# Nanobody mutations against ferredoxin-thioredoxin reductase

The target is the catalytic chain of ferredoxin-thioredoxin reductase from Synechocystis sp.

Target sequence: MTSSDTQNNKTLAAMKNFAEQYAKRTDTYFCSDLSVTAVVIEGLARHKEELGSPLCPCRHYEDKEAEVKNTFWNCPCVPMRERKECHCMLFLTPDNDFAGDAQDIPMETLEEVKASMA

Starting nanobody, numbered sequentially along the chain: QWQLVESGGGLVQAGGSLRLSCTASGFSVSNSLMGWYRQTAGNEREWVALIYTSGSTRYADSVKGRFTISRDNAKNTVYLQMNSLKPEDTAVYYCTALVLDYKEYTVRHYWGQGTPVTVSS

Computed backbone of the complex, before any changes:
């Protein structure tokens, strides 16, 4: 395992732990299809690595560095904090049709998504 | 441009069958959570069936045993086979997708335009 692989795994694990803790704190759930959850957590980790903050991966930005400084779309974004509105389908209220019953995701599932894109 | 196009709706007598189709363009149905919703006048859209990226399926209680969702990756199409139709199945049926982009690590939610189904007694 290279030094770069070790750093990437640490950031991915940190985003996984954040998502799991936040779902539990807010009484929200991951999607019933954990592939959705995995893609979004990978996107948060990618933005954390590249930008220093977990900017929402599911929106188009003209200037990501400016958006990071603005903070509005840094996960958990303002719509999620205020209204439990997650545009990535990462944090879902129990009455959402896409909500599953899980608030955790195996690290192996995240690693599988990352490997499938290589 | 990412699109979902439904077809196969129409008029059918109670007890009959219809097969709805939803063809995707711009993305692969195999990399998406796909589903069918339906809507009657004055009501919110209601969930009918989901097919997960794994191929596993889930159904609303009102359609279990009568409806089957399936996927044909070669045709980039999702189907809803509707059997033993009842007048209360009358609705506009919408295809939906949570499209996973594994290259950009994004999820986007899309809807089709709908296909009307009328079940007469």
């Amino acid at each position: 395992m290279t030094s770069s692989d070790t750093q990437n795994n640490k950031t991915l694990a940190a985003m996984k732990n954040f998502a799991e803790q936040y779902a539990k704190r807010t009484d929200t759930y991951f999607c019933s299809d954990l592939s959705v959850t995995a893609v979004v957590i990978e996107g948060l980790a990618r933005h954390k690595e590249e930008l220093g903050s977990p900017l929402c991966p599911c929106r188009h930005y003209e200037d990501k560095e400016a958006e990071v400084k603005n903070t509005f779309w840094n996960c958990p974004c303002v719509p999620m904090r205020e209204r439990k509105e997650c545009h990535c389908m990462l944090f879902l209220t129990p009455d959402n049709d896409f909500a599953g019953d899980a608030q955790d995701i195996p690290m192996e599932t995240l690693e599988e998504v990352k490997a499938s894109m290589a | 441009q990412w699109q979902l196009v439904e077809s196969g709706g129409g008029l059918v007598q109670a007890g009959g069958s219809l097969r709805l189709s939803c063809t995707a363009s711009g993305f692969s149905v195999s990399n998406s959570l796909m589903g069918w919703y339906r809507q009657t006048a004055g009501n919110e859209r209601e969930w009918v069936a989901l097919i997960y990226t794994s191929g596993s399926t889930r159904y609303a209680d009102s359609v279990k045993g009568r409806f089957t969702i399936s996927r044909d990756n070669a045709k980039n199409t999702v189907y809803l086979q509707m059997n033993s139709l009842k007048p209360e199945d009358t609705a506009v049926y919408y295809c939906t997708a949570l499209v996973l982009d594994y290259k950009e690590y994004t999820v986007r939610h899309y809807w089709g335009q709908g296909t009307p189904v009328t079940v007469s007694s």

All structures and binding effects here are computed predictions, not laboratory measurements.

## The CDR3 loop

Would dropping T106I + H109V from a test panel mean missing a better binder?

Result: No, predicted binding falls sharply, and the starting nanobody remains the baseline for further mutations. Binder Thr106 rests against target Pro57 and Cys58, which isoleucine only grazes. Binder His109 meets target Met89 and Phe98, while the shorter valine keeps only Met89. Hydrogen bonds to target Asp97 and Ser32 also disappear elsewhere.

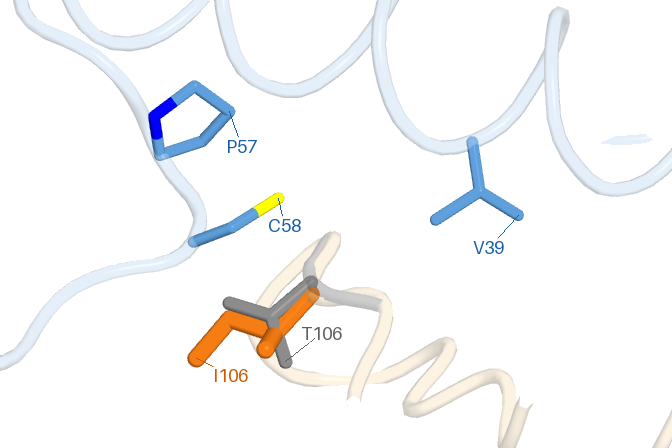
T106I beside target Val39, Pro57 and Cys58, with the old side chain gray, the new one orange and target residues blue. Dashes in these pictures mark polar contacts in a single prediction; the text goes by what most predictions agree on, which may be fewer bonds.

Is the Y102M + H109I design predicted to bind the target more strongly?

Result: No, it appears to bind far more weakly. Binder Tyr102 lies across target Val39, Val113 and Met117, but methionine misses Val113, perhaps for want of a broad ring. Binder Ile109 keeps target Phe98 and loses Met89. The hydrogen bonds to target Asp97 and Ser32 vanish again.

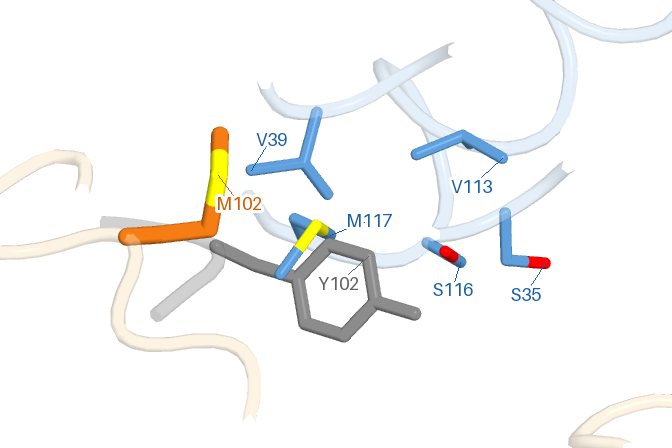
Y102M near target Val39, Val113, Ser116 and Met117.

How would binding shift if the binder took on Y102I + T106I?

Result: It is predicted to weaken. Binder Ile102 retains target Val113 and Met117 but loses Val39, and binder Ile106 again only skims target Pro57 and Cys58. Both replacements are hydrophobic, which suggests that shape matters here as well as greasiness.

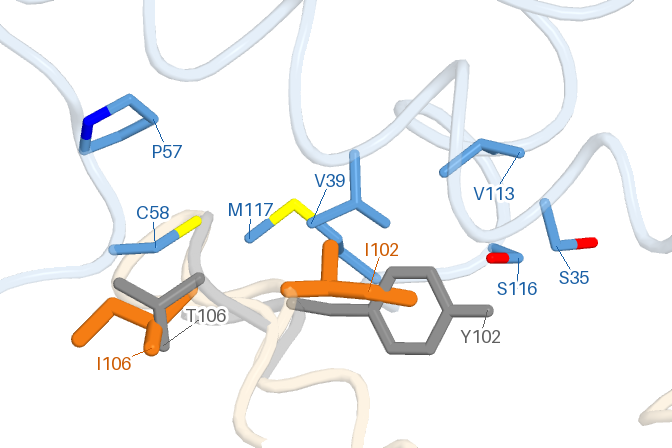
Y102I + T106I with target Val39, Pro57, Cys58, Val113 and Met117.

## CDR2, CDR3 and the target's helices and loops

What is the impact of Y52R + L100I on binding strength?

Result: Predicted strength increases slightly, and this design becomes the baseline. Binder Arg52 sits against target Ser32 and Asp33 as tyrosine did, now hydrogen-bonding to the Ser32 backbone. Its positive charge may suit the acidic Asp33. Binder Ile100 keeps leucine's target partners, Ser35, Val36 and Val39. Elsewhere, binder Arg58 and Thr106 gain hydrogen bonds to the target backbone at Ala99 and Pro57, respectively.

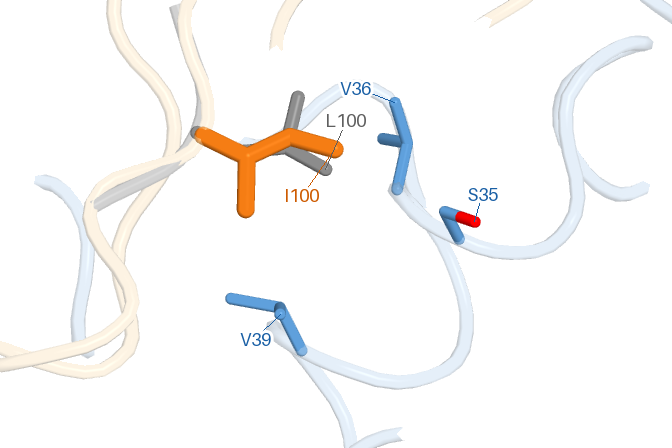
L100I beside target Ser35, Val36 and Val39.

Is R108H + H109Q worth synthesizing if the goal is tighter binding?

Result: No, it is expected to bind worse. Binder Arg108 has no steady target partner, and histidine merely brushes target Cys58. Binder Gln109 preserves the contact with target Phe98. The newly gained bonds to the target backbone at Ala99 and Pro57 disappear, so the cost may be indirect.

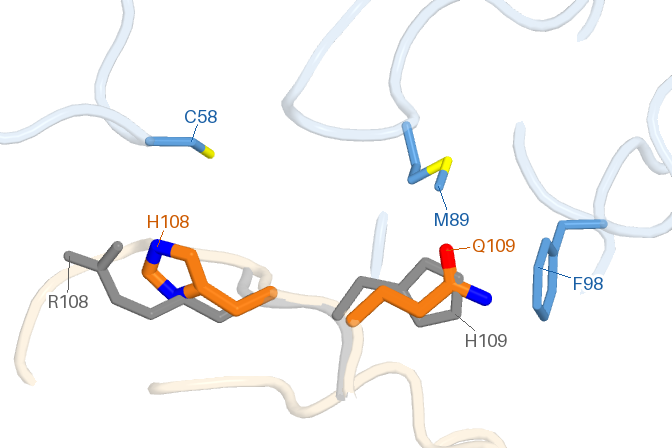
R108H + H109Q with target Cys58, Met89 and Phe98.

Gain, loss or no change from Y105L + R108H?

Result: A predicted gain, and both mutations join the baseline. Binder Leu105 keeps tyrosine's contacts with target Glu42, Gly43, Arg46 and Met117 and adds Val39. Glycine leaves room on a helix surface, which leucine may fill neatly. Binder His108 makes no steady contact, so leucine is the likelier contributor, though its effect is not isolated.

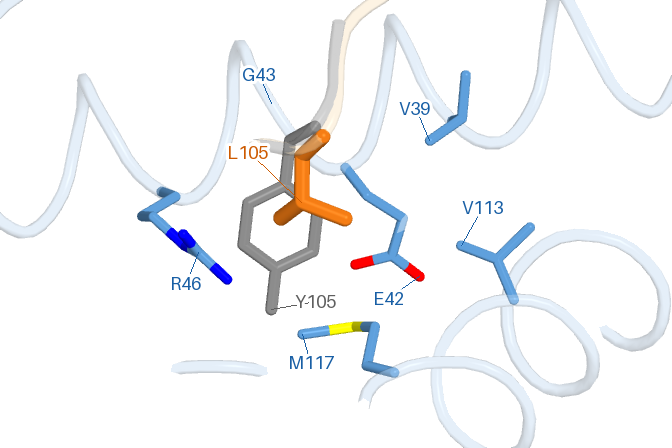
Y105L among target Val39, Glu42, Gly43, Arg46 and Met117.

Would leaving T106S + H109Q off the panel mean missing a better binder?

Result: No, predicted binding is about the same, and the baseline stays. Binder Ser106 holds target Cys58 but lacks threonine's hydrogen bond to the Pro57 backbone. Binder Gln109 only grazes target Met89 and Phe98. New contacts, from binder Leu98 to target Phe98 and binder His108 to target Cys58, may compensate.

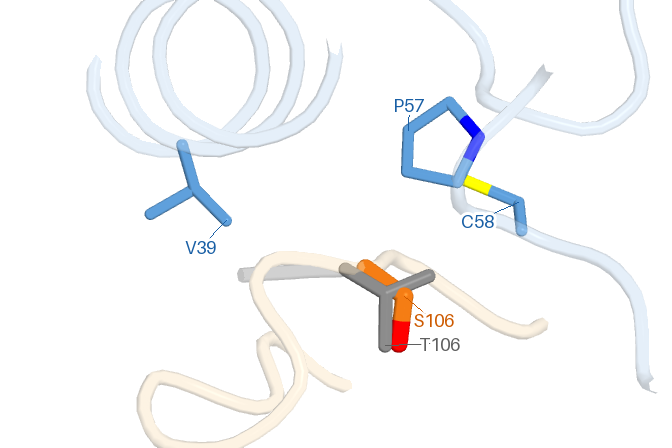
T106S near target Val39, Pro57 and Cys58.

Is the I100F + Y102H design predicted to bind more strongly?

Result: No, it appears far weaker, and the binder cannot be placed reliably. In the baseline, binder Ile100 lies against target Ser35, Val36 and Val39, and binder Tyr102 against target Val113 and Ser116. Phenylalanine might crowd the helix, and histidine offers less nonpolar surface, but no dependable new contacts confirm either idea.

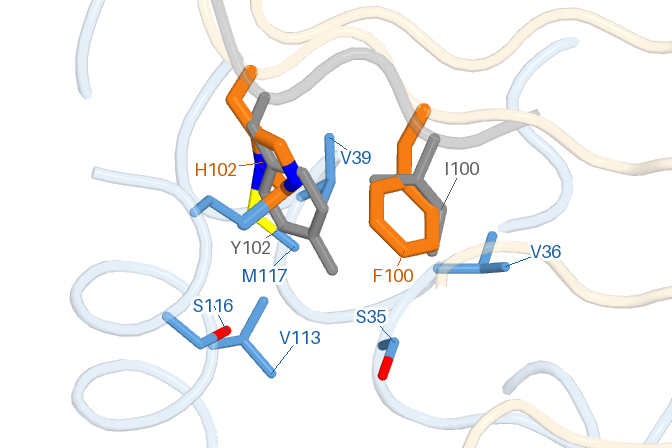
I100F + Y102H with target Ser35, Val36, Val39, Val113 and Ser116.

How would binding shift with R52K + I100L?

Result: It is expected to hold about level, so the baseline stands. Binder Lys52 preserves arginine's charge and its hydrogen bond to the backbone of target Ser32. Binder Leu100 meets the same helix residues as isoleucine. These positions seem to tolerate close chemical relatives.

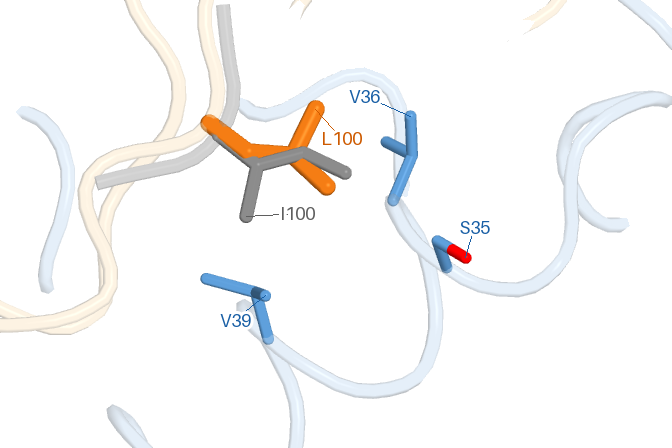
I100L beside target Ser35, Val36 and Val39.

What does K103R + T106S do to binding strength?

Result: Predicted strength increases slightly, and both mutations carry forward. Binder residue 103 hydrogen-bonds to target Arg46 through its own backbone, whether lysine or arginine. Binder Ser106 again keeps target Cys58 and gives up the Pro57 bond, while binder Leu98 and His108 gain target Phe98 and Cys58, respectively. Similar shifts accompany the neutral T106S + H109Q, so they do not fully explain the gain.

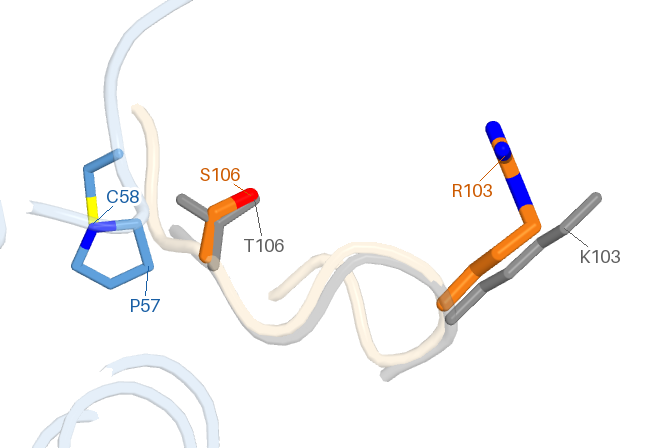
K103R + T106S with target Pro57 and Cys58.

Is R58M + S106Y worth making for tighter binding?

Result: No, it is predicted to bind far worse. In the current baseline, binder Arg58 hydrogen-bonds to the backbone of target Asp97. Methionine cannot donate that bond and only brushes target Ser32, and binder Tyr37 also loses its bond to target Asp97. Binder Tyr106 still meets target Cys58, its extra bulk finding no new partner.

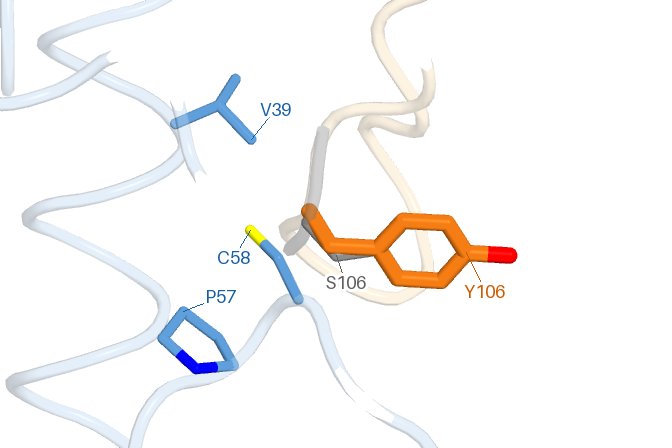
S106Y near target Val39, Pro57 and Cys58.

Gain, loss or no change from T53Y + L105A?

Result: A large predicted loss. The hydroxyl of binder Thr53 hydrogen-bonds to target Asp33 and Ser35. Tyrosine touches both but keeps only the bond from its own backbone to Asp33. Binder Ala105 retains target Glu42 and Arg46 but no longer reaches Val39, Gly43 or Met117. Lost polar bonds and thinner packing may both contribute.

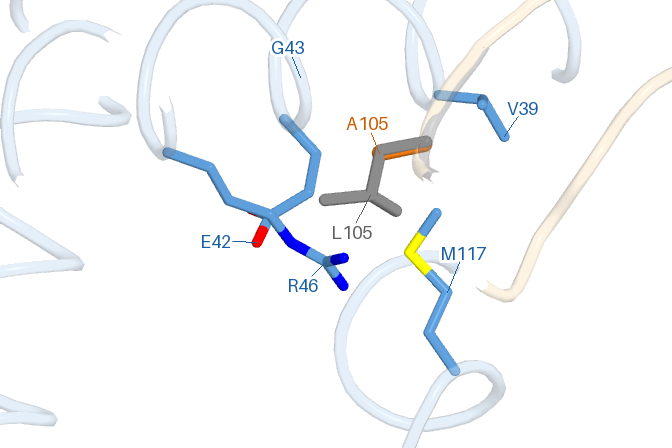
L105A among target Val39, Glu42, Gly43, Arg46 and Met117.

Would dropping R52I + E104D mean overlooking a better binder?

Result: No, predicted binding declines steeply, and the modelled complex is uncertain. Isoleucine cannot supply the charge of binder Arg52 or its side-chain hydrogen bond to target Ser32. Binder Glu104 hardly reaches target Arg46 and Pro57 to begin with, so R52I is the more plausible cause, though unproven.

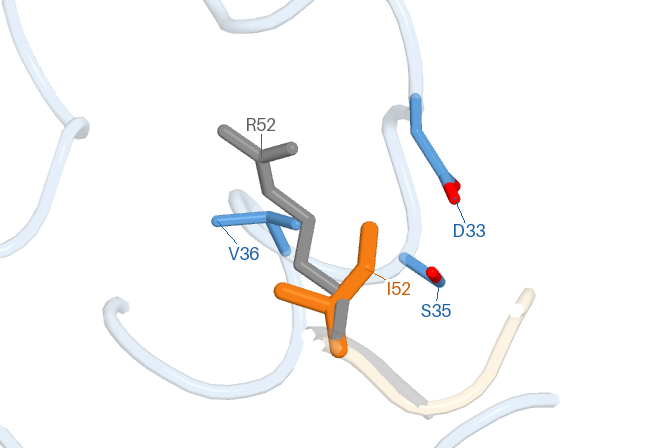
R52I with target Asp33, Ser35 and Val36, the old binder laid onto the new pose.

Is the V99A + L105P design predicted to bind more strongly?

Result: No, it appears comparable, and the baseline is unchanged. Binder residue 99 has no steady target contact in either form. Binder Pro105 loses target Val39 but keeps Glu42, Gly43, Arg46 and Met117, suggesting that its compact nonpolar ring can stand in for leucine.

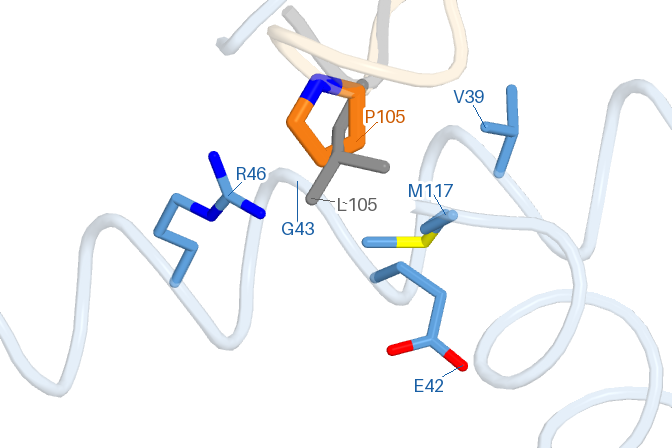
L105P among target Val39, Glu42, Gly43, Arg46 and Met117.

## Polar contacts and hydrophobic patches

How would binding shift if the binder took on T53Y + S106Y?

Result: It is predicted to weaken greatly, with no trustworthy bound arrangement. Large rings replace binder Thr53, which bonds to target Asp33 and Ser35, and binder Ser106, which adjoins target Cys58. Each tyrosine also appears in an earlier, much weaker design, so these sites may prefer small residues.

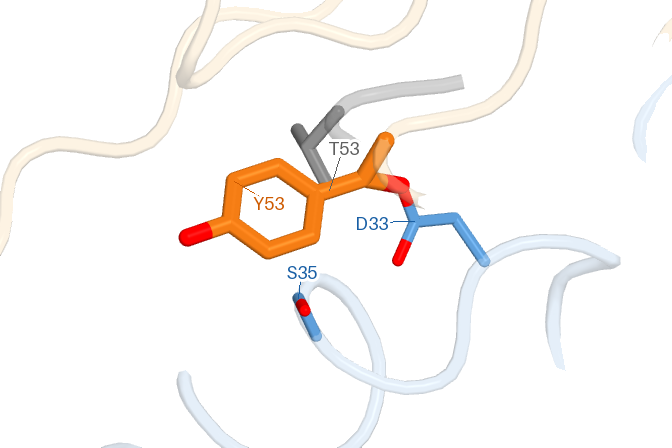
T53Y beside target Asp33 and Ser35.

What is the impact of L98W + V107F on binding strength?

Result: Predicted strength decreases sharply, and the binder's placement is doubtful. In the baseline, binder Leu98 nestles against target Met89 and Phe98, and binder Val107 against target Val36 and Val40. Both replacements are hydrophobic but larger, so overcrowding is a reasonable guess.

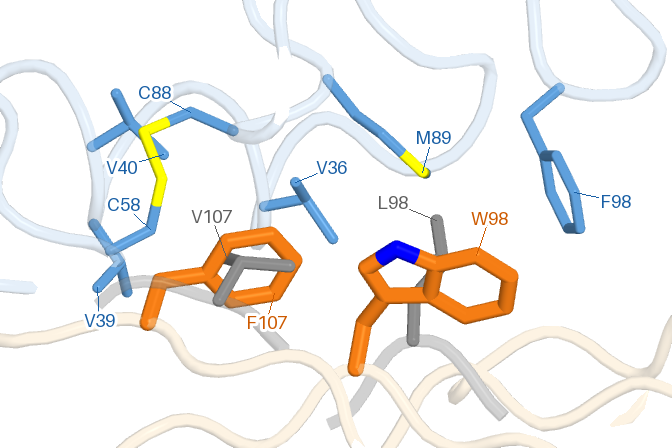
L98W + V107F with target Val36, Val40, Met89 and Phe98.

Is R52N + T53R worth synthesizing for tighter binding?

Result: No, it is expected to bind worse. Binder Asn52 still bonds to the backbone of target Ser32 but no longer packs against that residue. Binder Arg53 keeps hydrogen bonds to target Ser35 and, through its own backbone, Asp33. Threonine's side-chain bond to Asp33 is gone, so an opposite charge nearby does not guarantee a salt bridge.

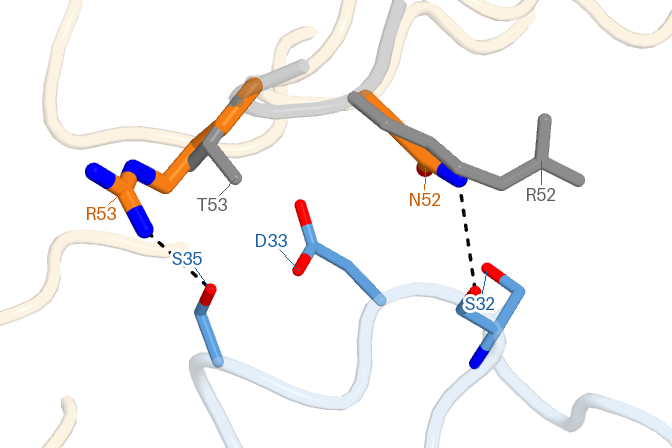
R52N + T53R beside target Ser32, Asp33 and Ser35.

Gain, loss or no change from L105Q + V107E?

Result: A large predicted loss, with a structure too uncertain to interpret. Glutamate at binder position 107 would put a charge against target Val36 and Val40, which is probably costly. Glutamine likewise brings a polar group to where binder Leu105 meets target Val39 and Met117.

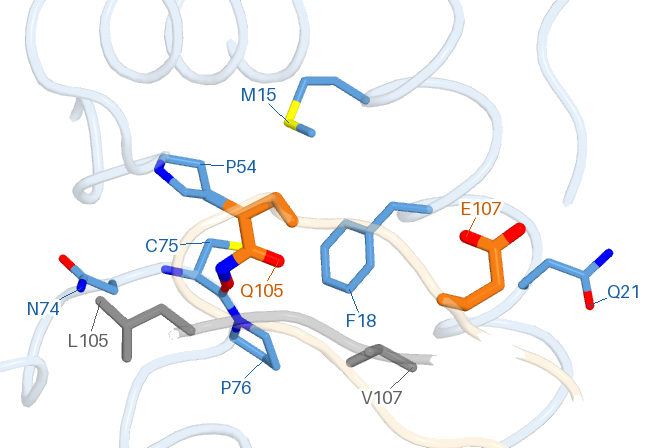
L105Q + V107E with target Met15, Phe18, Gln21 and Pro76, the old binder laid onto the new pose.

## The whole interface

The best design carries Y52R + L100I + K103R + Y105L + T106S + R108H. It is predicted to bind far better than the starting nanobody, and its interface is modelled with confidence.

Final sequence: QWQLVESGGGLVQAGGSLRLSCTASGFSVSNSLMGWYRQTAGNEREWVALIRTSGSTRYADSVKGRFTISRDNAKNTVYLQMNSLKPEDTAVYYCTALVIDYRELSVHHYWGQGTPVTVSS

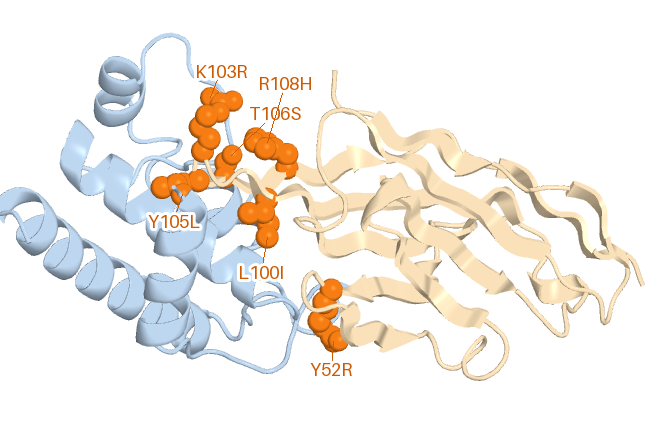
The final complex, with the target pale blue, the binder pale orange and side chains that differ from the start as orange spheres.

Because the mutations come in pairs, preferences at single positions are inferences. Along the target's helices, the predictions favor medium-sized nonpolar binder residues: isoleucine or leucine at 100, leucine or proline at 105, and valine at 107. They also favor keeping binder Tyr102 beside target Val113, and binder Leu98 and His109 against target Met89 and Phe98.

Around target Ser32, Asp33 and Ser35, they favor arginine or lysine at binder position 52 and threonine at 53. Binder Tyr37, Trp47 and Arg58 hold target Asp97, while a small serine or threonine at binder position 106 suits target Cys58.

The predictions argue against aromatic bulk at binder positions 53, 98, 100, 106 and 107, nonpolar replacements at 52, 58 and 109, alanine or glutamine at 105, and a charge at 107.